The target is a site-specific DNA-methyltransferase (adenine-specific), possibly a single domain of it: MKYMGSKNKYAKEILPIILKDRKPGQYYVEPFVGGFNLIDKVSGNRIANDSNKYLIELFRAIQQGWIPPESIDEETYNDIKFNKDNYPPYLVGFVGFGCSFGGVFFAGYARGDSNKGHKRNYCLESRSNILNQRIGLQNIVINNLDYRHLIIPENSIIYCDPPYQGTKSYSDKFDNNIFWNWIIELAEGGGHTVFVSEYNAPEEYFECVWSKEVIVNIDNNRKSKREIEKLFIYNPI

The starting nanobody, numbered sequentially along its chain: QVQLQESGGGLVQAGGSLRLSCAASGSISSDITVTWYRQAPGKQREWVATMLESGELKYASSVEGRFTLSRDNAKNTVYLQMNSLKPEDTAVYYCNLRVKRRRYWGQGTQVTVSS

Structure prediction before any mutation:
Amino acid sequence: MKYMGSKNKYAKEILPIILKDRKPGQYYVEPFVGGFNLIDKVSGNRIANDSNKYLIELFRAIQQGWIPPESIDEETYNDIKFNKDNYPPYLVGFVGFGCSFGGVFFAGYARGDSNKGHKRNYCLESRSNILNQRIGLQNIVINNLDYRHLIIPENSIIYCDPPYQGTKSYSDKFDNNIFWNWIIELAEGGGHTVFVSEYNAPEEYFECVWSKEVIVNIDNNRKSKREIEKLFIYNPI
Amino acid sequence: QVQLQESGGGLVQAGGSLRLSCAASGSISSDITVTWYRQAPGKQREWVATMLESGELKYASSVEGRFTLSRDNAKNTVYLQMNSLKPEDTAVYYCNLRVKRRRYWGQGTQVTVSS
């Protein structure tokens, strides 16, 4: 589903690396699942977590058979944005991520034209995308916790896509030092295999096993920056 | 430079006990993480237990309640007390020590549990 910082376009490249040595019955765990764009492609035992309740309620509702609306006008978008308590949480999640610019939670009503000059219906596009994910969502254990409170089975494969510094949504403050201390301690006990998507990782603990140069839009004024996306594995030498 | 020496392995009957030692020589800070792994023939290495820098102890579910970590700071030695041993505990046991950003491995000690 549309979500800022999604790794969906890299899934075919990074999932084979992440899952290379996966054993039968081994859990695949995403503490920062976001738009479910990798975990929906993984088979078997899976645990998803995110701290955003509206995101989680959306994917729980889709898992249970909820069908998103085909259209949302800007007046309704803004009413939901400013009166979230008057609407079901899963509708707030769908509108806030799927109908917003860049997949950023309520960052502005998404609008534009298709390649053929017709008005795009971003609500319908997001509806179609999340309904295509539904089969892949079945039997995922879905959590809405602070990542530090997530209970992870021993010997899990853990993939973390935490918020990048400087690319975070307007409302979130993420302490990278707390995250790195947490994931290192987690990786040193419990027998886990740990992967992290980031620009940089502590070199004494993590090895880069995949990288790709990407173009990142810095703002909605078409400014862009070249970055190197990296996948790290915990394996200090 | 740190060198590790594992000892205390051997042959024991099911239900018996062994005490493994991981002794470190050289200059070591008190801020260490010690992890025991084991590897049976033809299998991948398996996590057994960890003593974190904080002193927190973690155990694999297969050994919890039967195995106990302890440390003698005066001897720079970490112990793995293994009680109620089972044939499935048969493996080479390895000690891994992390001191700051460096890791050290022992050569391993064989544990064989006969039925």

All structures and outcomes here are a structural model's predictions, plausible but never measured.

Q: In the binder's CDR3, Arg98 forms a salt bridge with target Glu188 and rests against Tyr205, while Arg103 hydrogen-bonds to target Tyr234 and meets Pro236. Tyr59 in CDR2 has no steady partner. Is the predicted effect of Tyr59 to Asn, Arg98 to Phe and Arg103 to Trp on affinity positive, negative or null?

A: Strongly negative. The model cannot place the variant reliably, so the starting design remains the parent, the best so far. Losing two positive charges against an acidic surface may be responsible.

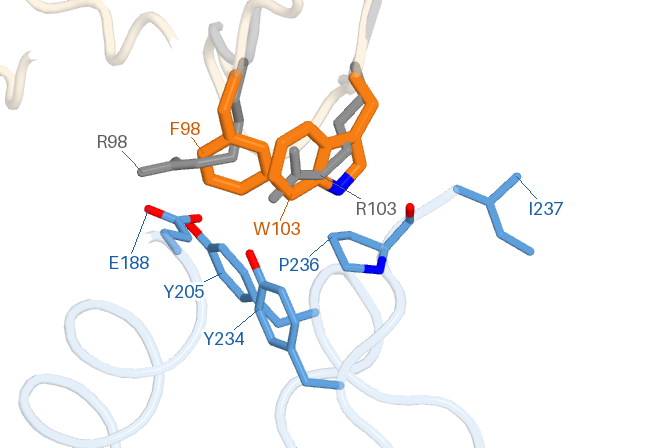
Arg103 to Trp and Arg98 to Phe near Glu188, Tyr205, Tyr234 and Pro236, with old side chains gray, new ones orange and target residues blue. Each close-up shows one of several predicted models, with close polar atoms joined by dashes; the text goes by what most predictions agree on, which may be fewer bonds.

Q: Binder Thr33 in CDR1 grazes target Glu188, and Arg101 in CDR3 lies against target Glu204. Would ordering Thr33 to His with Arg101 to Asn give me a better predicted binder?

A: No, a much worse one, with no dependable pose. Asparagine lacks arginine's reach and charge, and histidine may crowd Glu188.

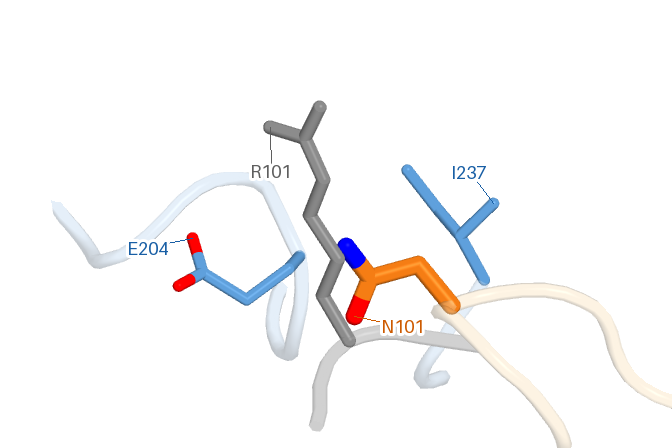
Arg101 to Asn beside target Glu204 and Ile237.

Q: Binder Thr50 in CDR2 hydrogen-bonds to the backbone of target Glu188, which Thr35 in CDR1 brushes. Lys100 in CDR3 skims target Tyr205. With Thr35 to Ser, Thr50 to Asp and Lys100 to Tyr, is predicted binding increased, decreased or unchanged?

A: Sharply decreased, and the placement becomes uncertain. Aspartate beside a glutamate could be repelled, though the other mutations may share the blame.

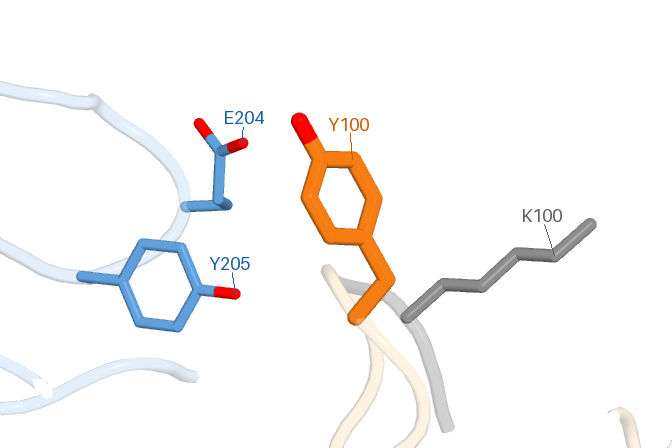
Lys100 to Tyr near target Glu204 and Tyr205.

Q: In CDR2, binder Leu52 only just reaches target Glu188, and Glu53 has no lasting contact. Would Leu52 to Pro with Glu53 to Arg be a step backward?

A: No, a predicted step forward, and this becomes the parent. Pro52 sits against Glu188, while Arg53 makes a salt bridge with target Glu204 and a hydrogen bond to the Ile237 backbone.

The pose shifts. Framework Trp47 gains contacts with target Glu154 and Asn155, while Thr50 loses its hydrogen bond, Arg98 leaves Tyr205 and Arg101 leaves Glu204. Reversing a charge to complement the acidic patch probably helps, and proline may also stiffen the loop.

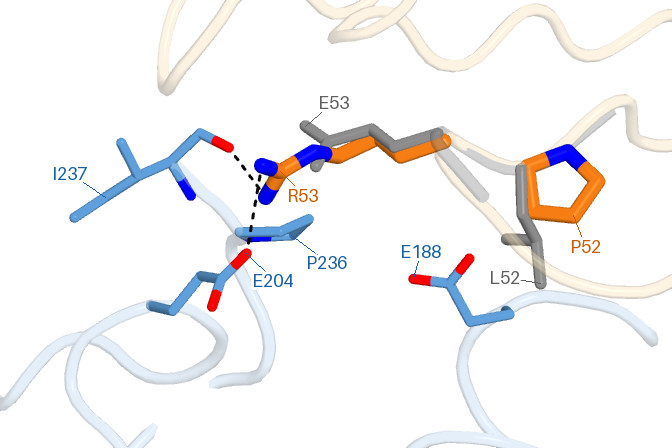
Glu53 to Arg and Leu52 to Pro with target Glu188, Glu204 and Ile237.

Q: Binder Lys58 in CDR2 now holds target Glu185 by a salt bridge and a backbone hydrogen bond, and touches Gly189. Arg98 rests on target Pro236. Is the expected effect of Lys58 to Tyr with Arg98 to Lys positive, negative or null?

A: Heavily negative, with no trustworthy pose. Tyrosine cannot form the salt bridge, and lysine at 98 keeps the charge but lacks arginine's flat tip. Either could matter.

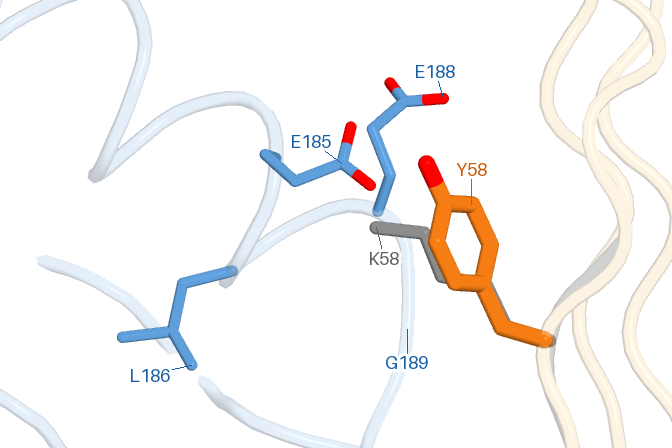
Lys58 to Tyr beside target Glu185 and Gly189.

Q: Binder Ser54 in CDR2 lightly touches target Glu188, and Lys58 pairs with target Glu185. Would ordering Ser54 to Thr with Lys58 to Asn give me a better binder, by prediction?

A: No, a far worse one that the model cannot dock with confidence. Serine to threonine is a modest change, so suspicion falls on the short, neutral asparagine replacing lysine.

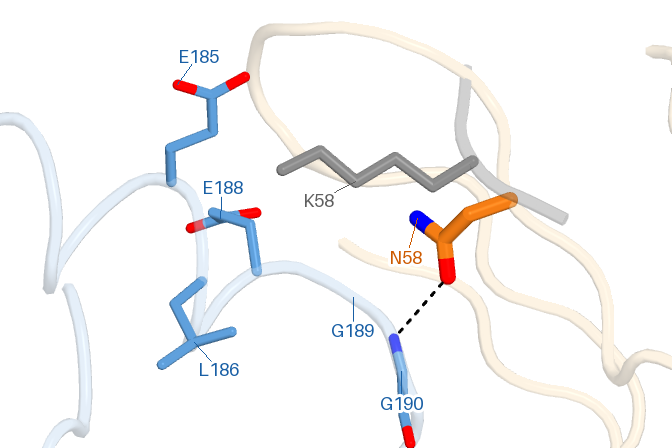
Lys58 to Asn near target Glu185, Glu188 and Gly189.

Q: Binder Arg101 now hydrogen-bonds to the backbones of target Glu203, Phe206 and Asn235, and lies against Glu207 and Ile237. Arg103 also bonds to Asn235. Do Arg101 to His and Arg103 to Thr leave modelled binding increased, decreased or unchanged?

A: Greatly decreased. His101 merely brushes Ile237, and Thr103 finds no steady partner. Arginine can donate hydrogen bonds to several backbone carbonyls at once, which the shorter histidine is unlikely to match.

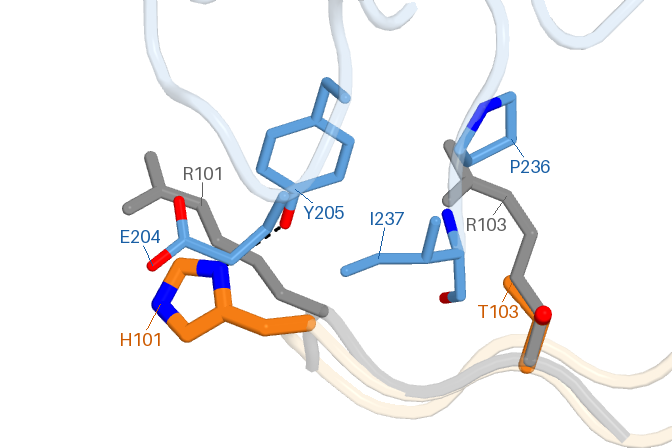
Arg101 to His and Arg103 to Thr near target Glu204, Pro236 and Ile237.

Q: Binder Arg53 pairs with target Glu204, Lys58 pairs with Glu185, and Arg98 leans on Pro236. Would Arg53 to Tyr, Lys58 to Tyr and Arg98 to Trp be a step backward?

A: Yes, predicted binding worsens greatly, and no reliable pose emerges. Aromatic rings offer surface for packing, but apparently cannot make up for the lost salt bridges.

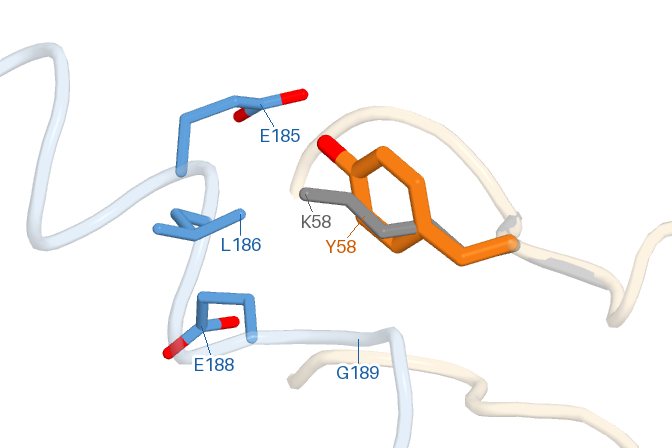
Lys58 to Tyr with target Glu185, Leu186 and Gly189.

Q: Binder Lys100 lies against target Ile237, and Arg103 hydrogen-bonds to target Asn235. Is the computed effect of Lys100 to Arg with Arg103 to Glu on affinity positive, negative or null?

A: Positive, and both mutations enter the parent. Arg100 grazes Pro236 and Ile237, Glu103 has no stable contact, and Arg98 gains a hydrogen bond to Asn235. That new bond may compensate for the lost one. Arg103 seems dispensable, which points to Arg101 as the costly loss when the two changed together.

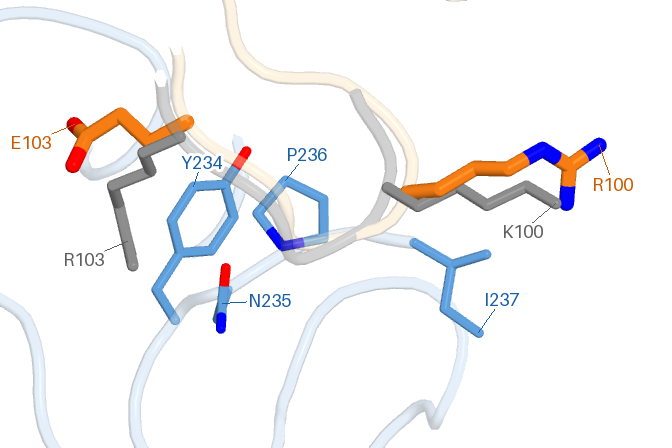
Lys100 to Arg and Arg103 to Glu near target Asn235, Pro236 and Ile237.

Q: Binder Thr33 in CDR1, and Val99 and Arg102 in CDR3, make no steady contact with the target. Would ordering Thr33 to Ala, Val99 to Tyr and Arg102 to Lys give me a better predicted binder?

A: Yes, a better one, and all three carry forward. Ala33 skims target Glu188, Lys102 skims Asn235, and Tyr99 still has no regular partner. Elsewhere, Thr50 settles against target Gly189, Arg101 adds a bond from its backbone to Asn235, and Arg53 trades packing on Glu204 for Glu188 while keeping its salt bridge. The benefit looks indirect, perhaps a closer fit of the loops.

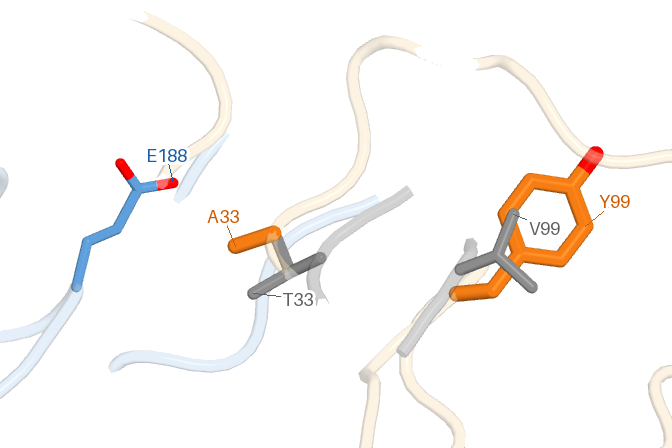
Thr33 to Ala and Val99 to Tyr, shown with target Glu188.

Q: Binder Ala33 and Lys102 lightly touch target Glu188 and Asn235, respectively. With Ala33 to Thr and Lys102 to Asn, is expected binding increased, decreased or unchanged?

A: Decreased. Both light contacts disappear. Lys58 gains a salt bridge with Glu185, but Thr50 leaves Gly189, Arg53 leaves Glu188, and framework Gln44 loses its bond to the target Pro24 backbone. A small residue at 33 may let CDR2 sit closer, although Asn102 could also contribute.

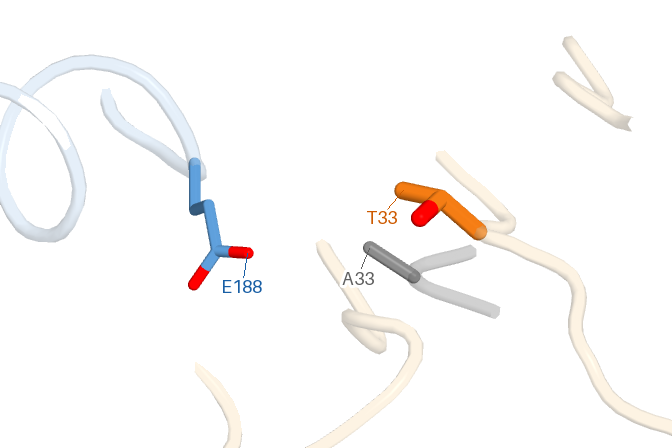
Ala33 to Thr beside target Glu188.

Q: Binder Arg53 lies against target Glu188 and Tyr205 and pairs with Glu204, while Arg100 grazes target Pro236 and Ile237. Would Arg53 to Val with Arg100 to Lys be a step backward?

A: Yes, modelled binding worsens, so the parent stands. Val53 has no steady contact, Lys100 only brushes Ile237, Arg98 leaves Pro236, and Gln44 loses Pro24. Valine is probably too short to reach the patch, and has no charge to offer it.

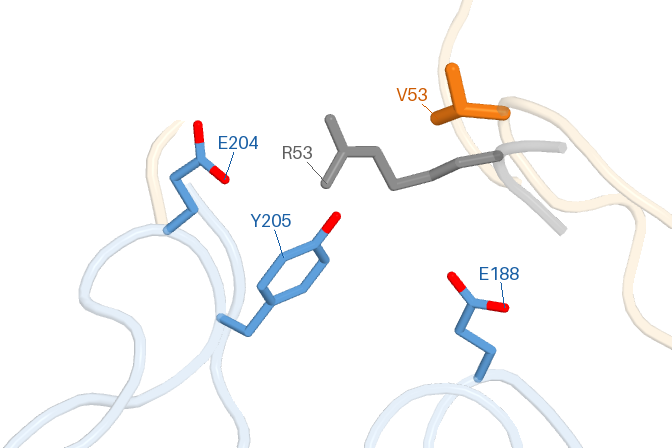
Arg53 to Val with target Glu188, Glu204 and Tyr205.

Q: Binder Tyr59 just reaches target Glu154, and Arg101 bonds to the backbones of target Glu203, Phe206, Asn235 and Pro236. Is the predicted effect of Tyr59 to Leu with Arg101 to Ser positive, negative or null?

A: Strongly negative. Leu59 loses touch, and Ser101 keeps only the bond from its own backbone to Asn235. New contacts from Ala33 and Lys58 to target Glu188 do not compensate. The missing arginine network is the likeliest cause.

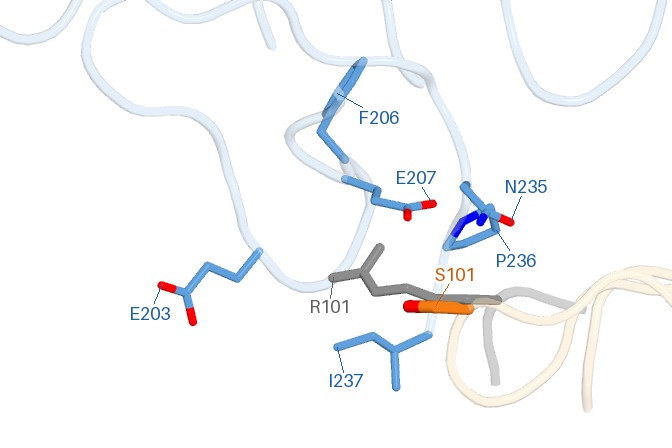
Arg101 to Ser among target Glu203, Phe206, Asn235 and Pro236.

Q: Binder Arg98 bonds to target Asn235 and rests on Pro236, alongside Arg101's network of backbone bonds. Would ordering Arg98 to Gln with Arg101 to Asn give me a better binder, as computed?

A: No, a much worse one, without a credible pose. Amides can donate hydrogen bonds, but here arginine's length and charge seem to matter too.

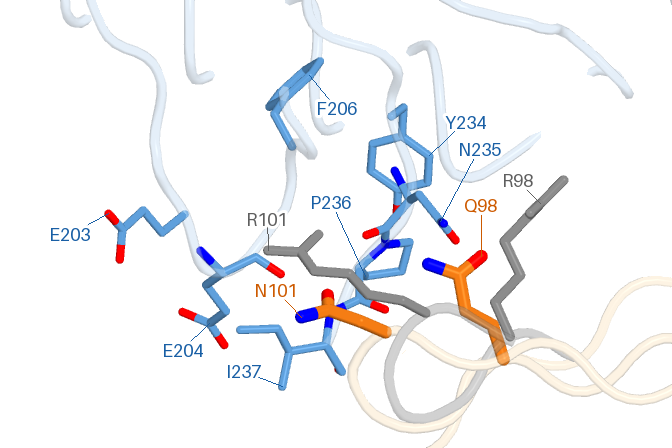
Arg101 to Asn and Arg98 to Gln near target Glu203, Phe206, Asn235 and Pro236.

Q: Binder Arg53 spans target Glu188, Glu204 and Tyr205, while Arg100 and Lys102 skim the target's C-terminal residues. Do Arg53 to Ile, Arg100 to Lys and Lys102 to Arg leave predicted binding increased, decreased or unchanged?

A: Decreased. Ile53 and Arg102 have no lasting partners, and Lys100 grazes Ile237. Gln44, Thr50 and Arg98 each lose a contact. Like valine, isoleucine seems unable to replace Arg53, though both variants also carry Lys100.

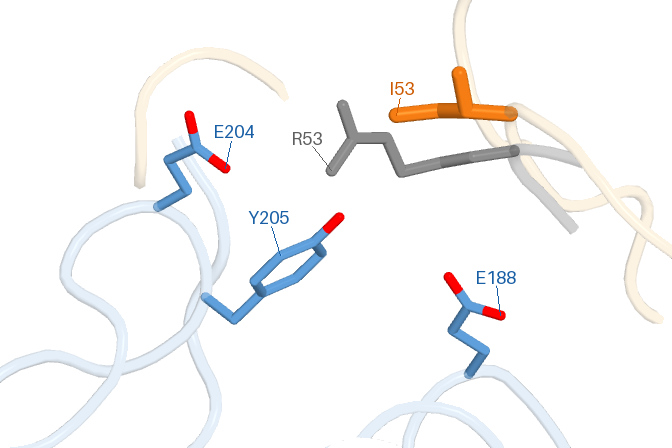
Arg53 to Ile with target Glu188, Glu204 and Tyr205.

Q: Binder Arg53 pairs with target Glu204, Tyr59 brushes Glu154, and Arg100 brushes Pro236 and Ile237. Would Arg53 to Phe, Tyr59 to His and Arg100 to Leu be a step backward?

A: Yes, expected binding worsens sharply, and the pose is uncertain. Swapping two arginines for hydrophobic residues probably suits this acidic surface poorly.

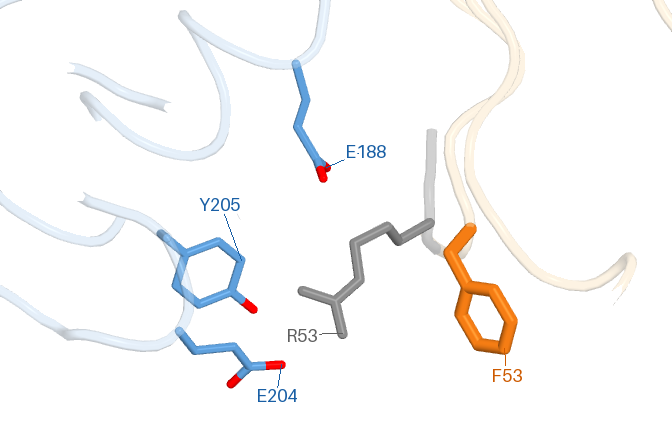
Arg53 to Phe near target Glu188, Glu204 and Tyr205.

The best design carries Thr33 to Ala, Leu52 to Pro, Glu53 to Arg, Val99 to Tyr, Lys100 to Arg, Arg102 to Lys and Arg103 to Glu. It is predicted to bind far better than the start, with a confidently modelled interface: QVQLQESGGGLVQAGGSLRLSCAASGSISSDIAVTWYRQAPGKQREWVATMPRSGELKYASSVEGRFTLSRDNAKNTVYLQMNSLKPEDTAVYYCNLRYRRKEYWGQGTQVTVSS

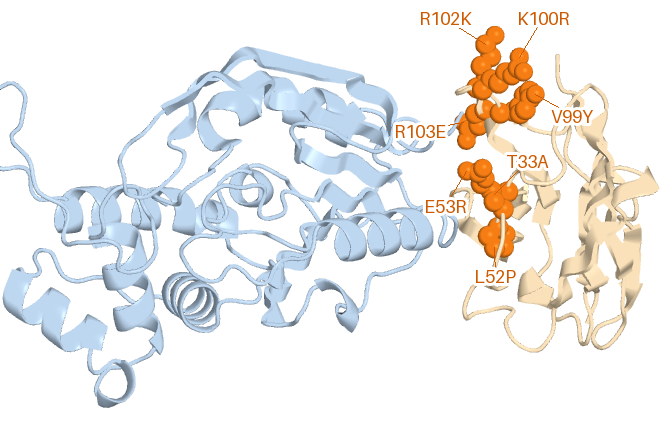
The whole final complex, with the target pale blue, the binder pale orange and the changed side chains as orange spheres.

Against this target, the predictions favor long, positive side chains at four binder positions. Arg101 bonds to the backbones of target Glu203, Phe206 and Asn235, and Arg53 pairs with Glu204 while lying against Glu188 and Tyr205. Arg98 holds Asn235 and Pro236, and Lys58 reaches the Glu185 backbone.

They also favor keeping the supporting contacts, with binder Trp47, Tyr37 and Thr50 against the target's Gly189 to Gly191 stretch, Ser61 bonded to Glu154, and Gln44 to Pro24. A small residue appears preferable at binder position 33, while 103 tolerates an acid.

The predictions disfavor shorter, neutral or aromatic replacements at binder positions 53, 58, 98 and 101, and perhaps an acid at 50. Since every round combines mutations, each single preference remains an inference.